Single substitutions in a nanobody directed at a glyoxalase-family protein

Target sequence: MKGFVMIGTNDLESSAKFYDKLLDIIGLKAIYSDNKRIGYAHRDEDDVEFYVTKPANGDVATCGNGTQVSFSTDSREKVNNFHKVGMDIGGKNEGLPGIRPSGGDVYYAYVRDLDGNKICAYTNSEI

Starting nanobody sequence: EVQLVESGGGLVQAGGSLRLSCVASGIAVRDSFLAWYRQPPGNERDWVATIGRSWTSYADSVKGRFTVSRDNAKNTLYLQMNSLEPEDTATYYCWDIRRRIWGQGTLVTVSS

Co-folded model of the target and the binder:
């Protein structure tokens, strides 16, 4: 997708520490920072792909029921590591690494971040 | 080891100009995502500007007055500050976004 996704946080410093570690597993690094938000992209990318932000209206950030942000990766090992690291750094389990009945051979893992946002890593790779 | 060393601070009259430098070692400025922050006396650090490879972004309070740039040959980030005001008085820091590394800071004092 040519664009970016933005999710809300109530504690930018904590979310930055969380996402710095989590997204490094799948090759994203912070490339933008200001008082309100941190932006991440894959290595060698110049444009932000994923932001974590204080909400623009100044109100409490909420996670949207039915909303999910998904990151593709190139191996099942990275999906496994994404989930393990997510648990180690204070995330909550939302779905163990594995194949889903409706997903064919695609391999997924799901975590909830510190604000309850649902984050997915997946791969089409069989290895 | 990555190091960022700021310089160019000093005392300047309101309406004046000053250019700050941040010399980097252990990283290449051309490939880095860097920012300027400032800390006014007795206050929290405040974002000033960010530079990527093909874009820049500025806080509203400095737009049109400050310009961030880089000299890749000198491995140096610059902050050109024009039309300085007393509220620009602060210690100015450069910041490596990916590595979360601060420089030591350089003091800018703008007098009335």

The target was a glyoxalase/fosfomycin resistance/dioxygenase domain-containing protein from Candidatus Pelagibacterales. Its site comprised a strand running from K29 to S33, the adjoining loop residues D34 and N35, an acidic loop spanning D44 to D46, and D20 on a helix. In the starting model, the nanobody's CDR3 lay against the strand and reached D20, its framework met S33 to N35, and CDR1 and CDR2 bridged the strand and the acidic loop.

Residues are numbered sequentially along each chain rather than by an antibody scheme, and every substitution was made in the nanobody. Each mutant was compared with the baseline, meaning the best design up to that point. All structures and binding effects are computed estimates, which only experiment could confirm.

(1) The I97V variant showed essentially unchanged predicted binding. In CDR3, I97 had packed along target A30, I31, Y32 and S33, and the shorter valine covered the same stretch, while nanobody W47 gained contact with target Y32. The extra carbon of isoleucine therefore appeared dispensable. The starting design remained the baseline.

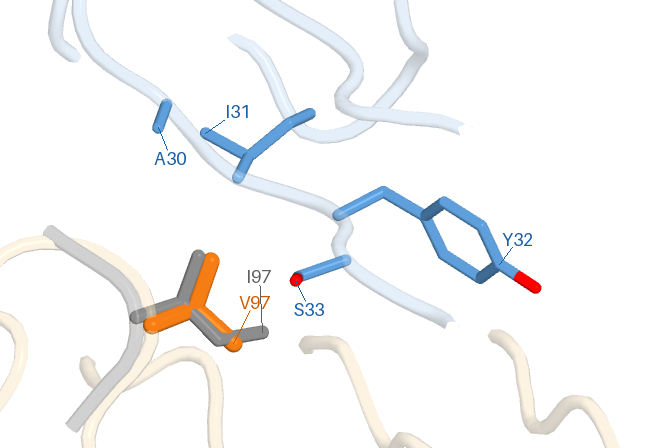
The I97V substitution beside target A30, I31, Y32 and S33, with the old side chain in gray, the new one in orange and target residues in blue. Only one of the repeated predictions is pictured each time, with dashes for its possible hydrogen bonds; only those that persist from model to model count as bonds in the text.

(2) A28T had little effect on predicted binding. Neither alanine nor threonine at this CDR1 position made lasting contact with the target, so the added hydroxyl and methyl groups presumably had nothing there to engage. The substitution was not kept.

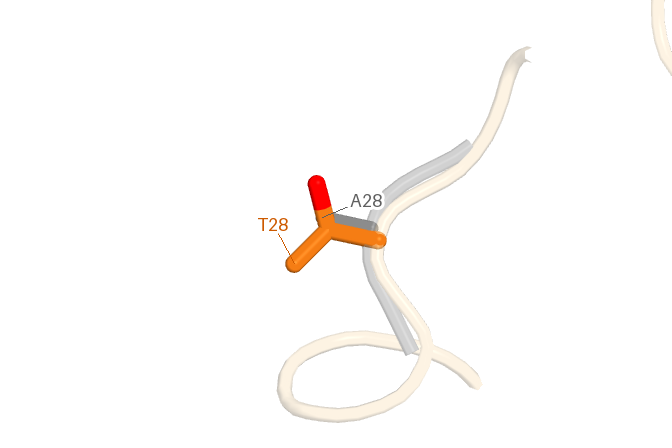
The A28T substitution, with no target residue near enough to be drawn.

(3) The complex bearing S54Y was predicted to be looser than the baseline complex. In CDR2, S54 had hydrogen-bonded to target D46 through both its backbone and its hydroxyl, whereas tyrosine merely rested against that residue. Nanobody F33 also lost its packing on target D46, and the hydrogen bonds to that aspartate from the R53 backbone and from W55 disappeared. The large ring may have been difficult to accommodate beside the acidic loop. Serine was retained.

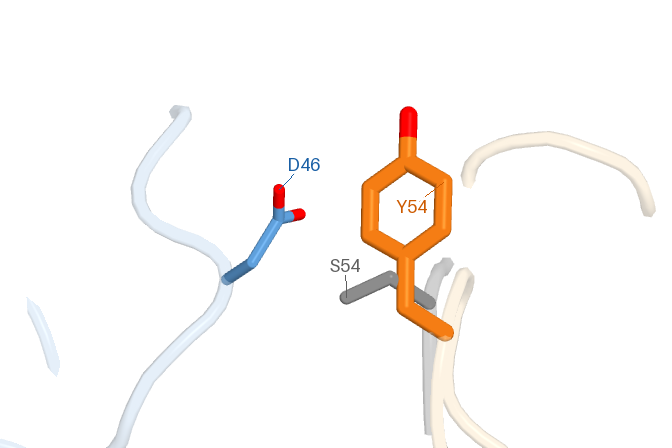
The S54Y substitution beside target D46.

(4) The F33V variant showed greatly reduced predicted binding. The phenylalanine, in CDR1, had packed against target I31 and D46, linking the strand to the acidic loop. With valine, no reliable binding arrangement emerged, plausibly because a short, branched side chain could not span that space. The baseline was unchanged.

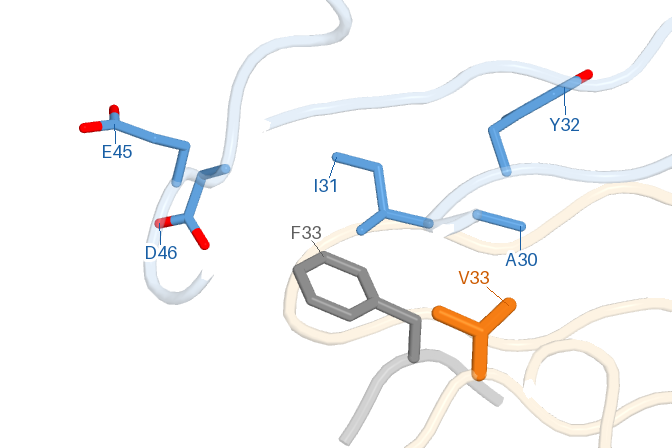
The F33V substitution with target A30, I31, Y32, E45 and D46.

(5) S54D severely weakened predicted binding, and the mutant could not be placed on the target with confidence. The serine hydroxyl that had bonded to target D46 was replaced by a carboxylate, normally a negatively charged acceptor of hydrogen bonds. Repulsion between the aspartates was the likely cause, and the substitution was discarded.

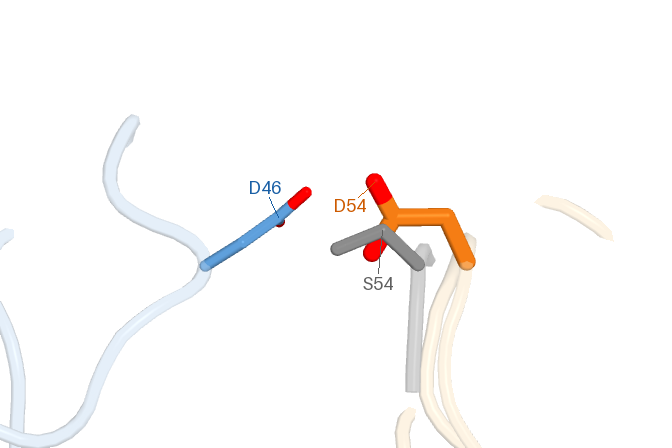
The S54D substitution beside target D46.

(6) With T50N, the modelled complex was likely tighter than with the baseline. Asparagine preserved what threonine had done at this CDR2 position, packing on target Y32 and hydrogen-bonding to the backbone of target S33. In addition, nanobody framework residue Y37 gained a hydrogen bond to the S33 backbone. The amide may thus have supported a fuller polar network along the strand. T50N was carried forward as the new baseline.

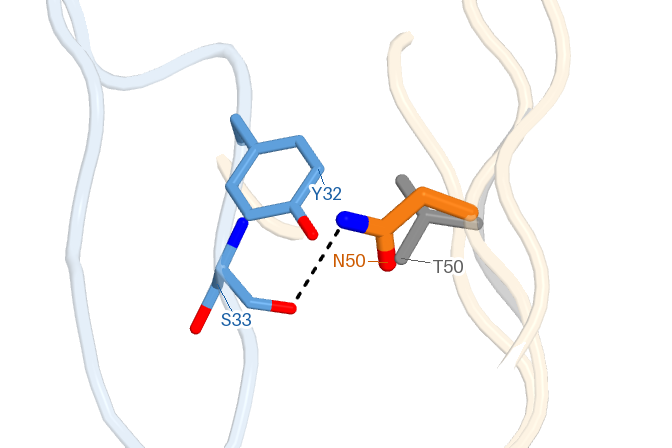
The T50N substitution beside target Y32 and S33.

(7) The I97F variant showed a large fall in predicted binding. Isoleucine had fitted along the target strand from A30 to S33, but phenylalanine yielded no dependable model of the complex. Because the smaller valine had been tolerated, the likeliest reading was that this space could not hold a rigid aromatic ring. Isoleucine was retained.

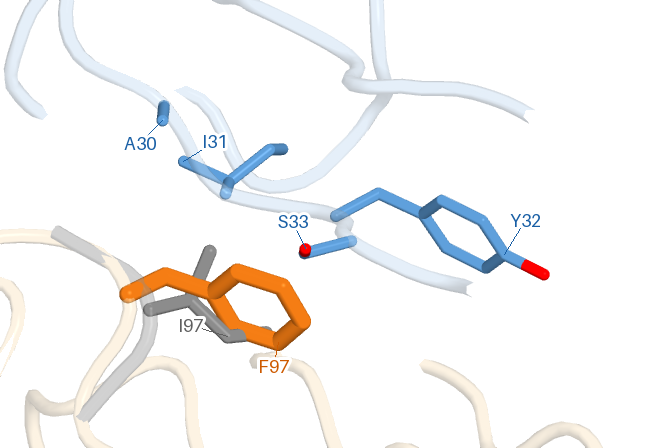
The I97F substitution laid onto the earlier design's pose, with target A30, I31, Y32 and S33.

(8) S54I left predicted binding about the same. Like tyrosine, isoleucine packed on target D46 instead of hydrogen-bonding to it, and nanobody F33, R53 and W55 lost the same interactions as before. Here, however, R53 formed a salt bridge with target D46 and W55 packed on target I31. These gains may have offset the losses, which alone could not explain the tyrosine result. The baseline stood.

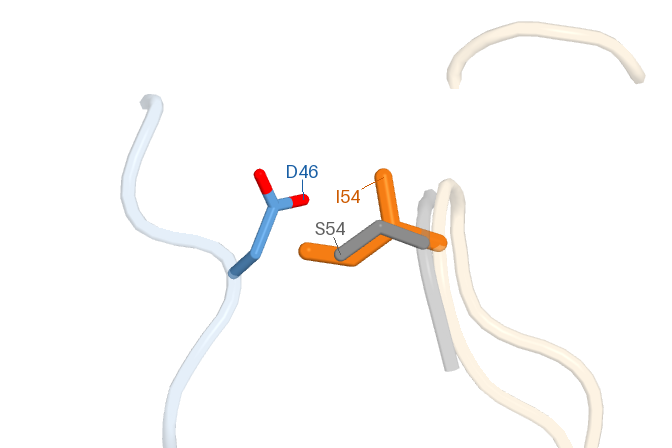
The S54I substitution beside target D46.

(9) The complex bearing F33L was predicted to be far looser than the baseline complex, and no convincing orientation was found for it. Leucine is hydrophobic and larger than valine, yet it too failed to replace the phenylalanine against target I31 and D46. This suggested a need for the length or flat face of an aromatic ring. The substitution was not kept.

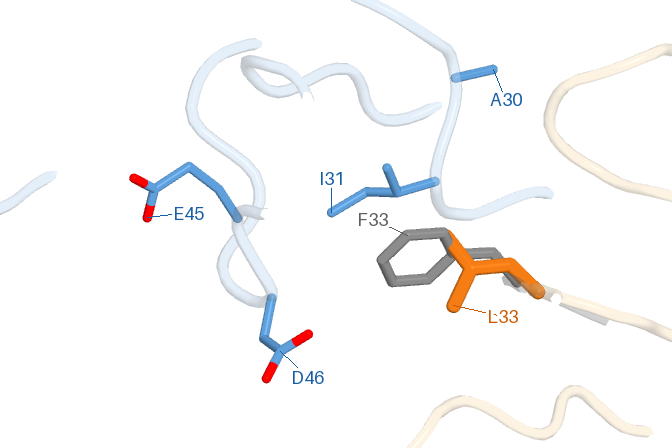
The F33L substitution with target A30, I31, E45 and D46.

(10) The N50S variant showed reduced predicted binding. Serine still packed on target Y32 and bonded to the backbone of target S33, and nanobody S57 gained contact with Y32. However, the hydrogen bond from nanobody Y37 to the S33 backbone was lost. That bond had also been absent with threonine, suggesting that asparagine's advantage lay partly in its effect on Y37. Asparagine was retained.

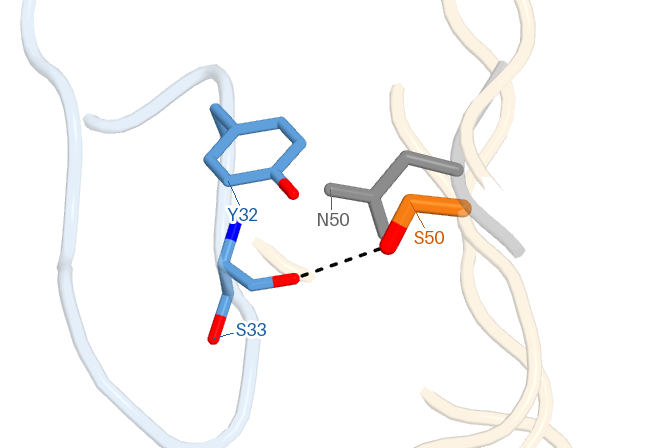
The N50S substitution beside target Y32 and S33.

(11) R30E made no appreciable difference to predicted binding. Although it reversed a charge in CDR1, neither the arginine nor the glutamate engaged the target persistently. In contrast to position 54, this position was presumably too far from the target's acidic groups for a negative charge to matter. The baseline was unchanged.

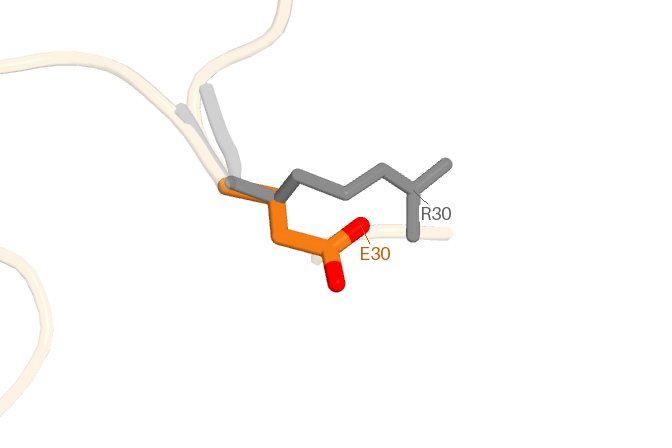
The R30E substitution, with no target residue within drawing distance.

(12) The modelled complex with F33W was likely tighter than that with the baseline. Tryptophan kept the packing on target I31 and formed a hydrogen bond with target D46, against which phenylalanine had only packed. An indole offers both a broad aromatic face and an NH donor, which probably suited a position lying between a hydrophobic side chain and a carboxylate. F33W joined T50N in the baseline.

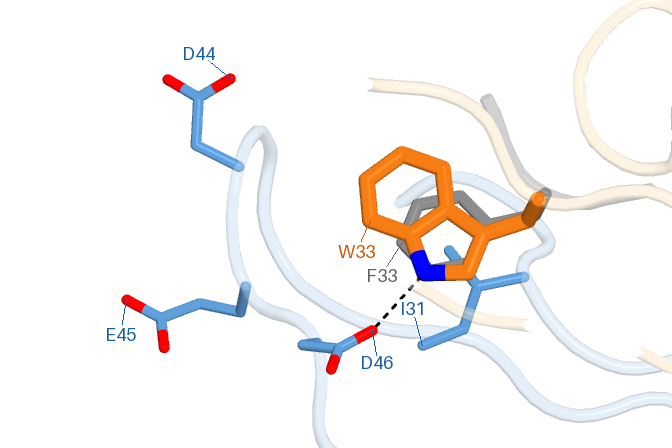
The F33W substitution with target I31, D44, E45 and D46.

(13) The N50F variant showed weaker predicted binding. Phenylalanine still packed on target Y32 but, lacking a polar side chain, lost the hydrogen bond to the backbone of target S33. Nanobody Y37 also lost its bond to that backbone, and W55 lost one to target D46. New packing of nanobody R53 on target D44 apparently did not compensate, and asparagine was kept.

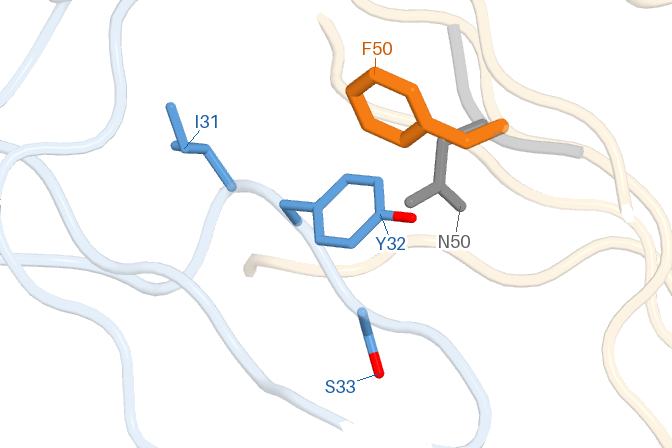
The N50F substitution with target I31, Y32 and S33.

(14) R98Q had little net effect on predicted binding. In CDR3, glutamine packed on target K29 as arginine had, and added a hydrogen bond to the backbone of target A30. Meanwhile, nanobody W47 lost its bond to the backbone of target S33. The gain and loss may have cancelled, and a positive charge did not seem essential here. Arginine remained in the baseline.

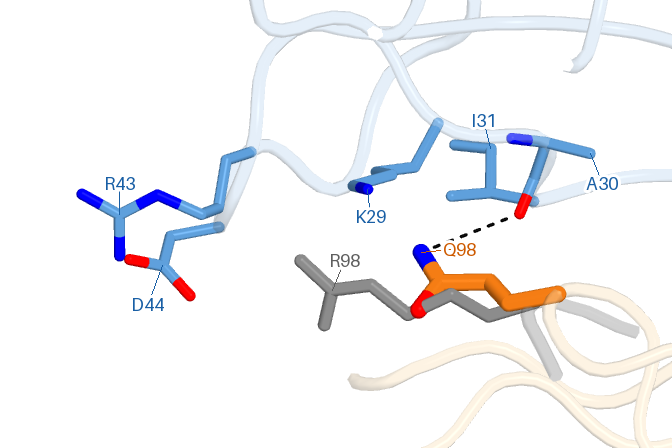
The R98Q substitution with target K29, A30, I31, R43 and D44.

(15) The complex bearing W33V was expected to be much looser than the baseline complex. Valine removed the ring that had packed on target I31 and bonded to target D46, and the mutant had no trustworthy placement on the target. The result echoed F33V, indicating that asparagine at position 50 could not make up for the missing aromatic group. Tryptophan was retained.

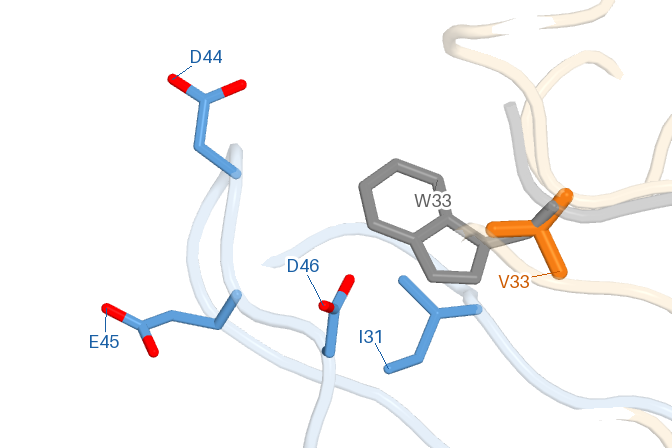
The W33V substitution with target I31, D44, E45 and D46.

(16) The R53K variant showed predicted binding close to that of the baseline. Lysine at this CDR2 position lost arginine's hydrogen bond to the backbone of target D44, but it still packed on target D46 and bonded to it through its own backbone. A long, basic side chain of either kind therefore seemed adequate beside the acidic loop. The substitution was not adopted.

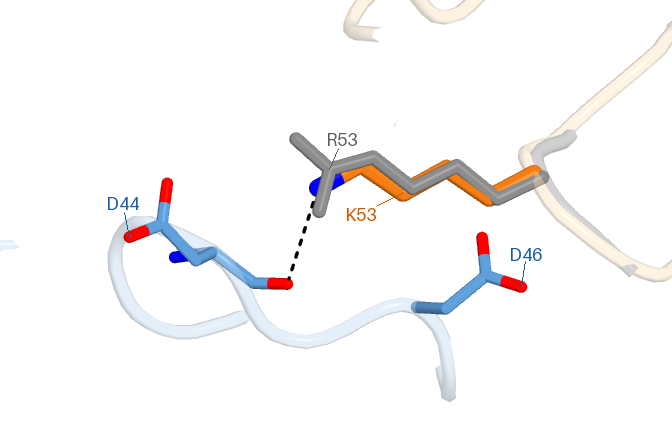
The R53K substitution beside target D44 and D46.

(17) S54A scarcely altered predicted binding. Alanine lacked the hydroxyl through which serine had bonded to target D46, but the hydrogen bond from the nanobody backbone persisted. The hydroxyl thus appeared to contribute little, although its removal brought no benefit and serine was kept.

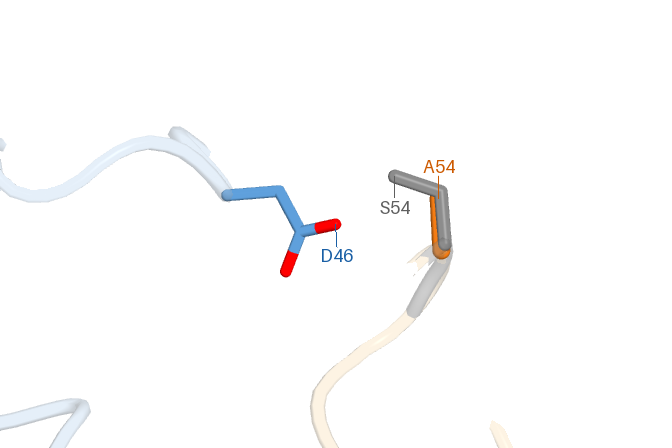
The S54A substitution beside target D46.

(18) With S54G, the modelled complex was likely no different in strength from the baseline complex. Glycine also kept the backbone hydrogen bond to target D46, despite having no side chain. Taken with the other mutants here, this suggested that position 54 chiefly had to avoid a bulky ring or a negative charge. The baseline again stood.

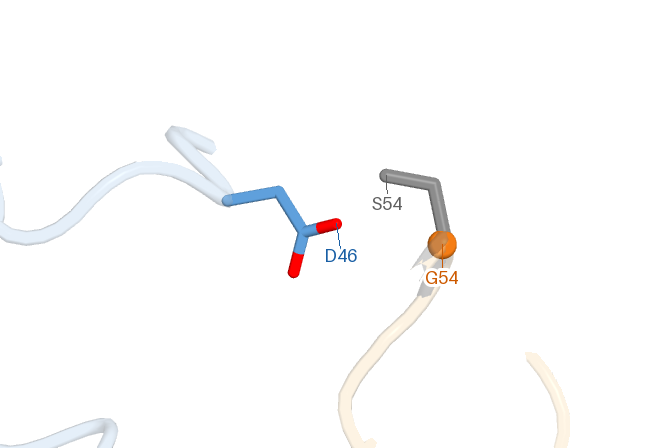
The S54G substitution beside target D46.

(19) The W95Y variant showed improved predicted binding. Both tryptophan and tyrosine, at the base of CDR3, only grazed target S33, so the contacts did not explain the gain. The smaller ring may have let neighbouring nanobody residues settle more favourably, but this remained conjecture. W95Y was carried forward.

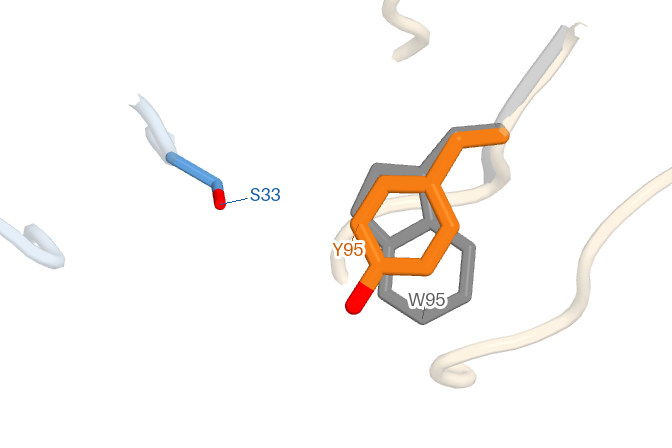
The W95Y substitution beside target S33.

The best design overall combined F33W, T50N and W95Y. It was predicted to bind far better than the starting nanobody, and its interface was modelled with confidence.

Final nanobody sequence: EVQLVESGGGLVQAGGSLRLSCVASGIAVRDSWLAWYRQPPGNERDWVANIGRSWTSYADSVKGRFTVSRDNAKNTLYLQMNSLEPEDTATYYCYDIRRRIWGQGTLVTVSS

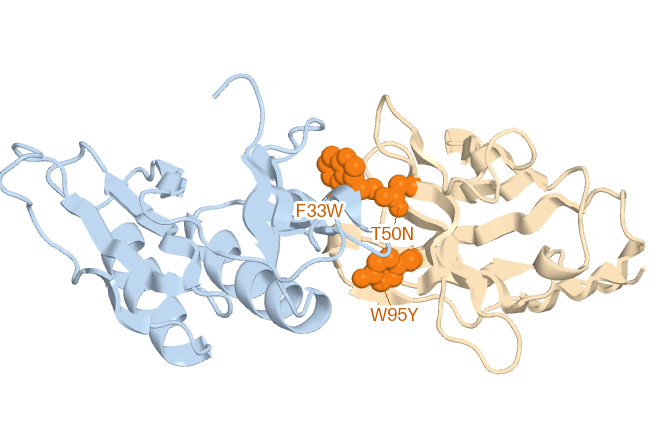
The whole final complex, with the target in pale blue, the nanobody in pale orange and the side chains that differ from the start as orange spheres.

Overall, the predictions favoured a binder that held both the target's K29 to S33 strand and its acidic loop. Nanobody position 33, between them, called for an aromatic residue, preferably tryptophan, which could pack on target I31 and donate a hydrogen bond to target D46. Along the strand, the models preferred asparagine at nanobody position 50, bonding to the target S33 backbone alongside Y37, and a modest branched aliphatic residue at position 97. Tyrosine was favoured over tryptophan at position 95, for reasons that stayed unclear.

At the acidic loop, arginine or lysine served at nanobody position 53, and position 54 accepted serine, alanine, glycine or isoleucine. Position 98 accepted arginine or glutamine, while positions 28 and 30 were indifferent to the changes tried. Nanobody Y37, D46, W47, W55 and R100 also contacted the target in the final model, the last through a salt bridge with target D20, but their importance was not tested by substitution. The predictions argued most strongly against valine or leucine at position 33, aspartate at position 54 and phenylalanine at position 97, and also against tyrosine at position 54 and serine or phenylalanine at position 50.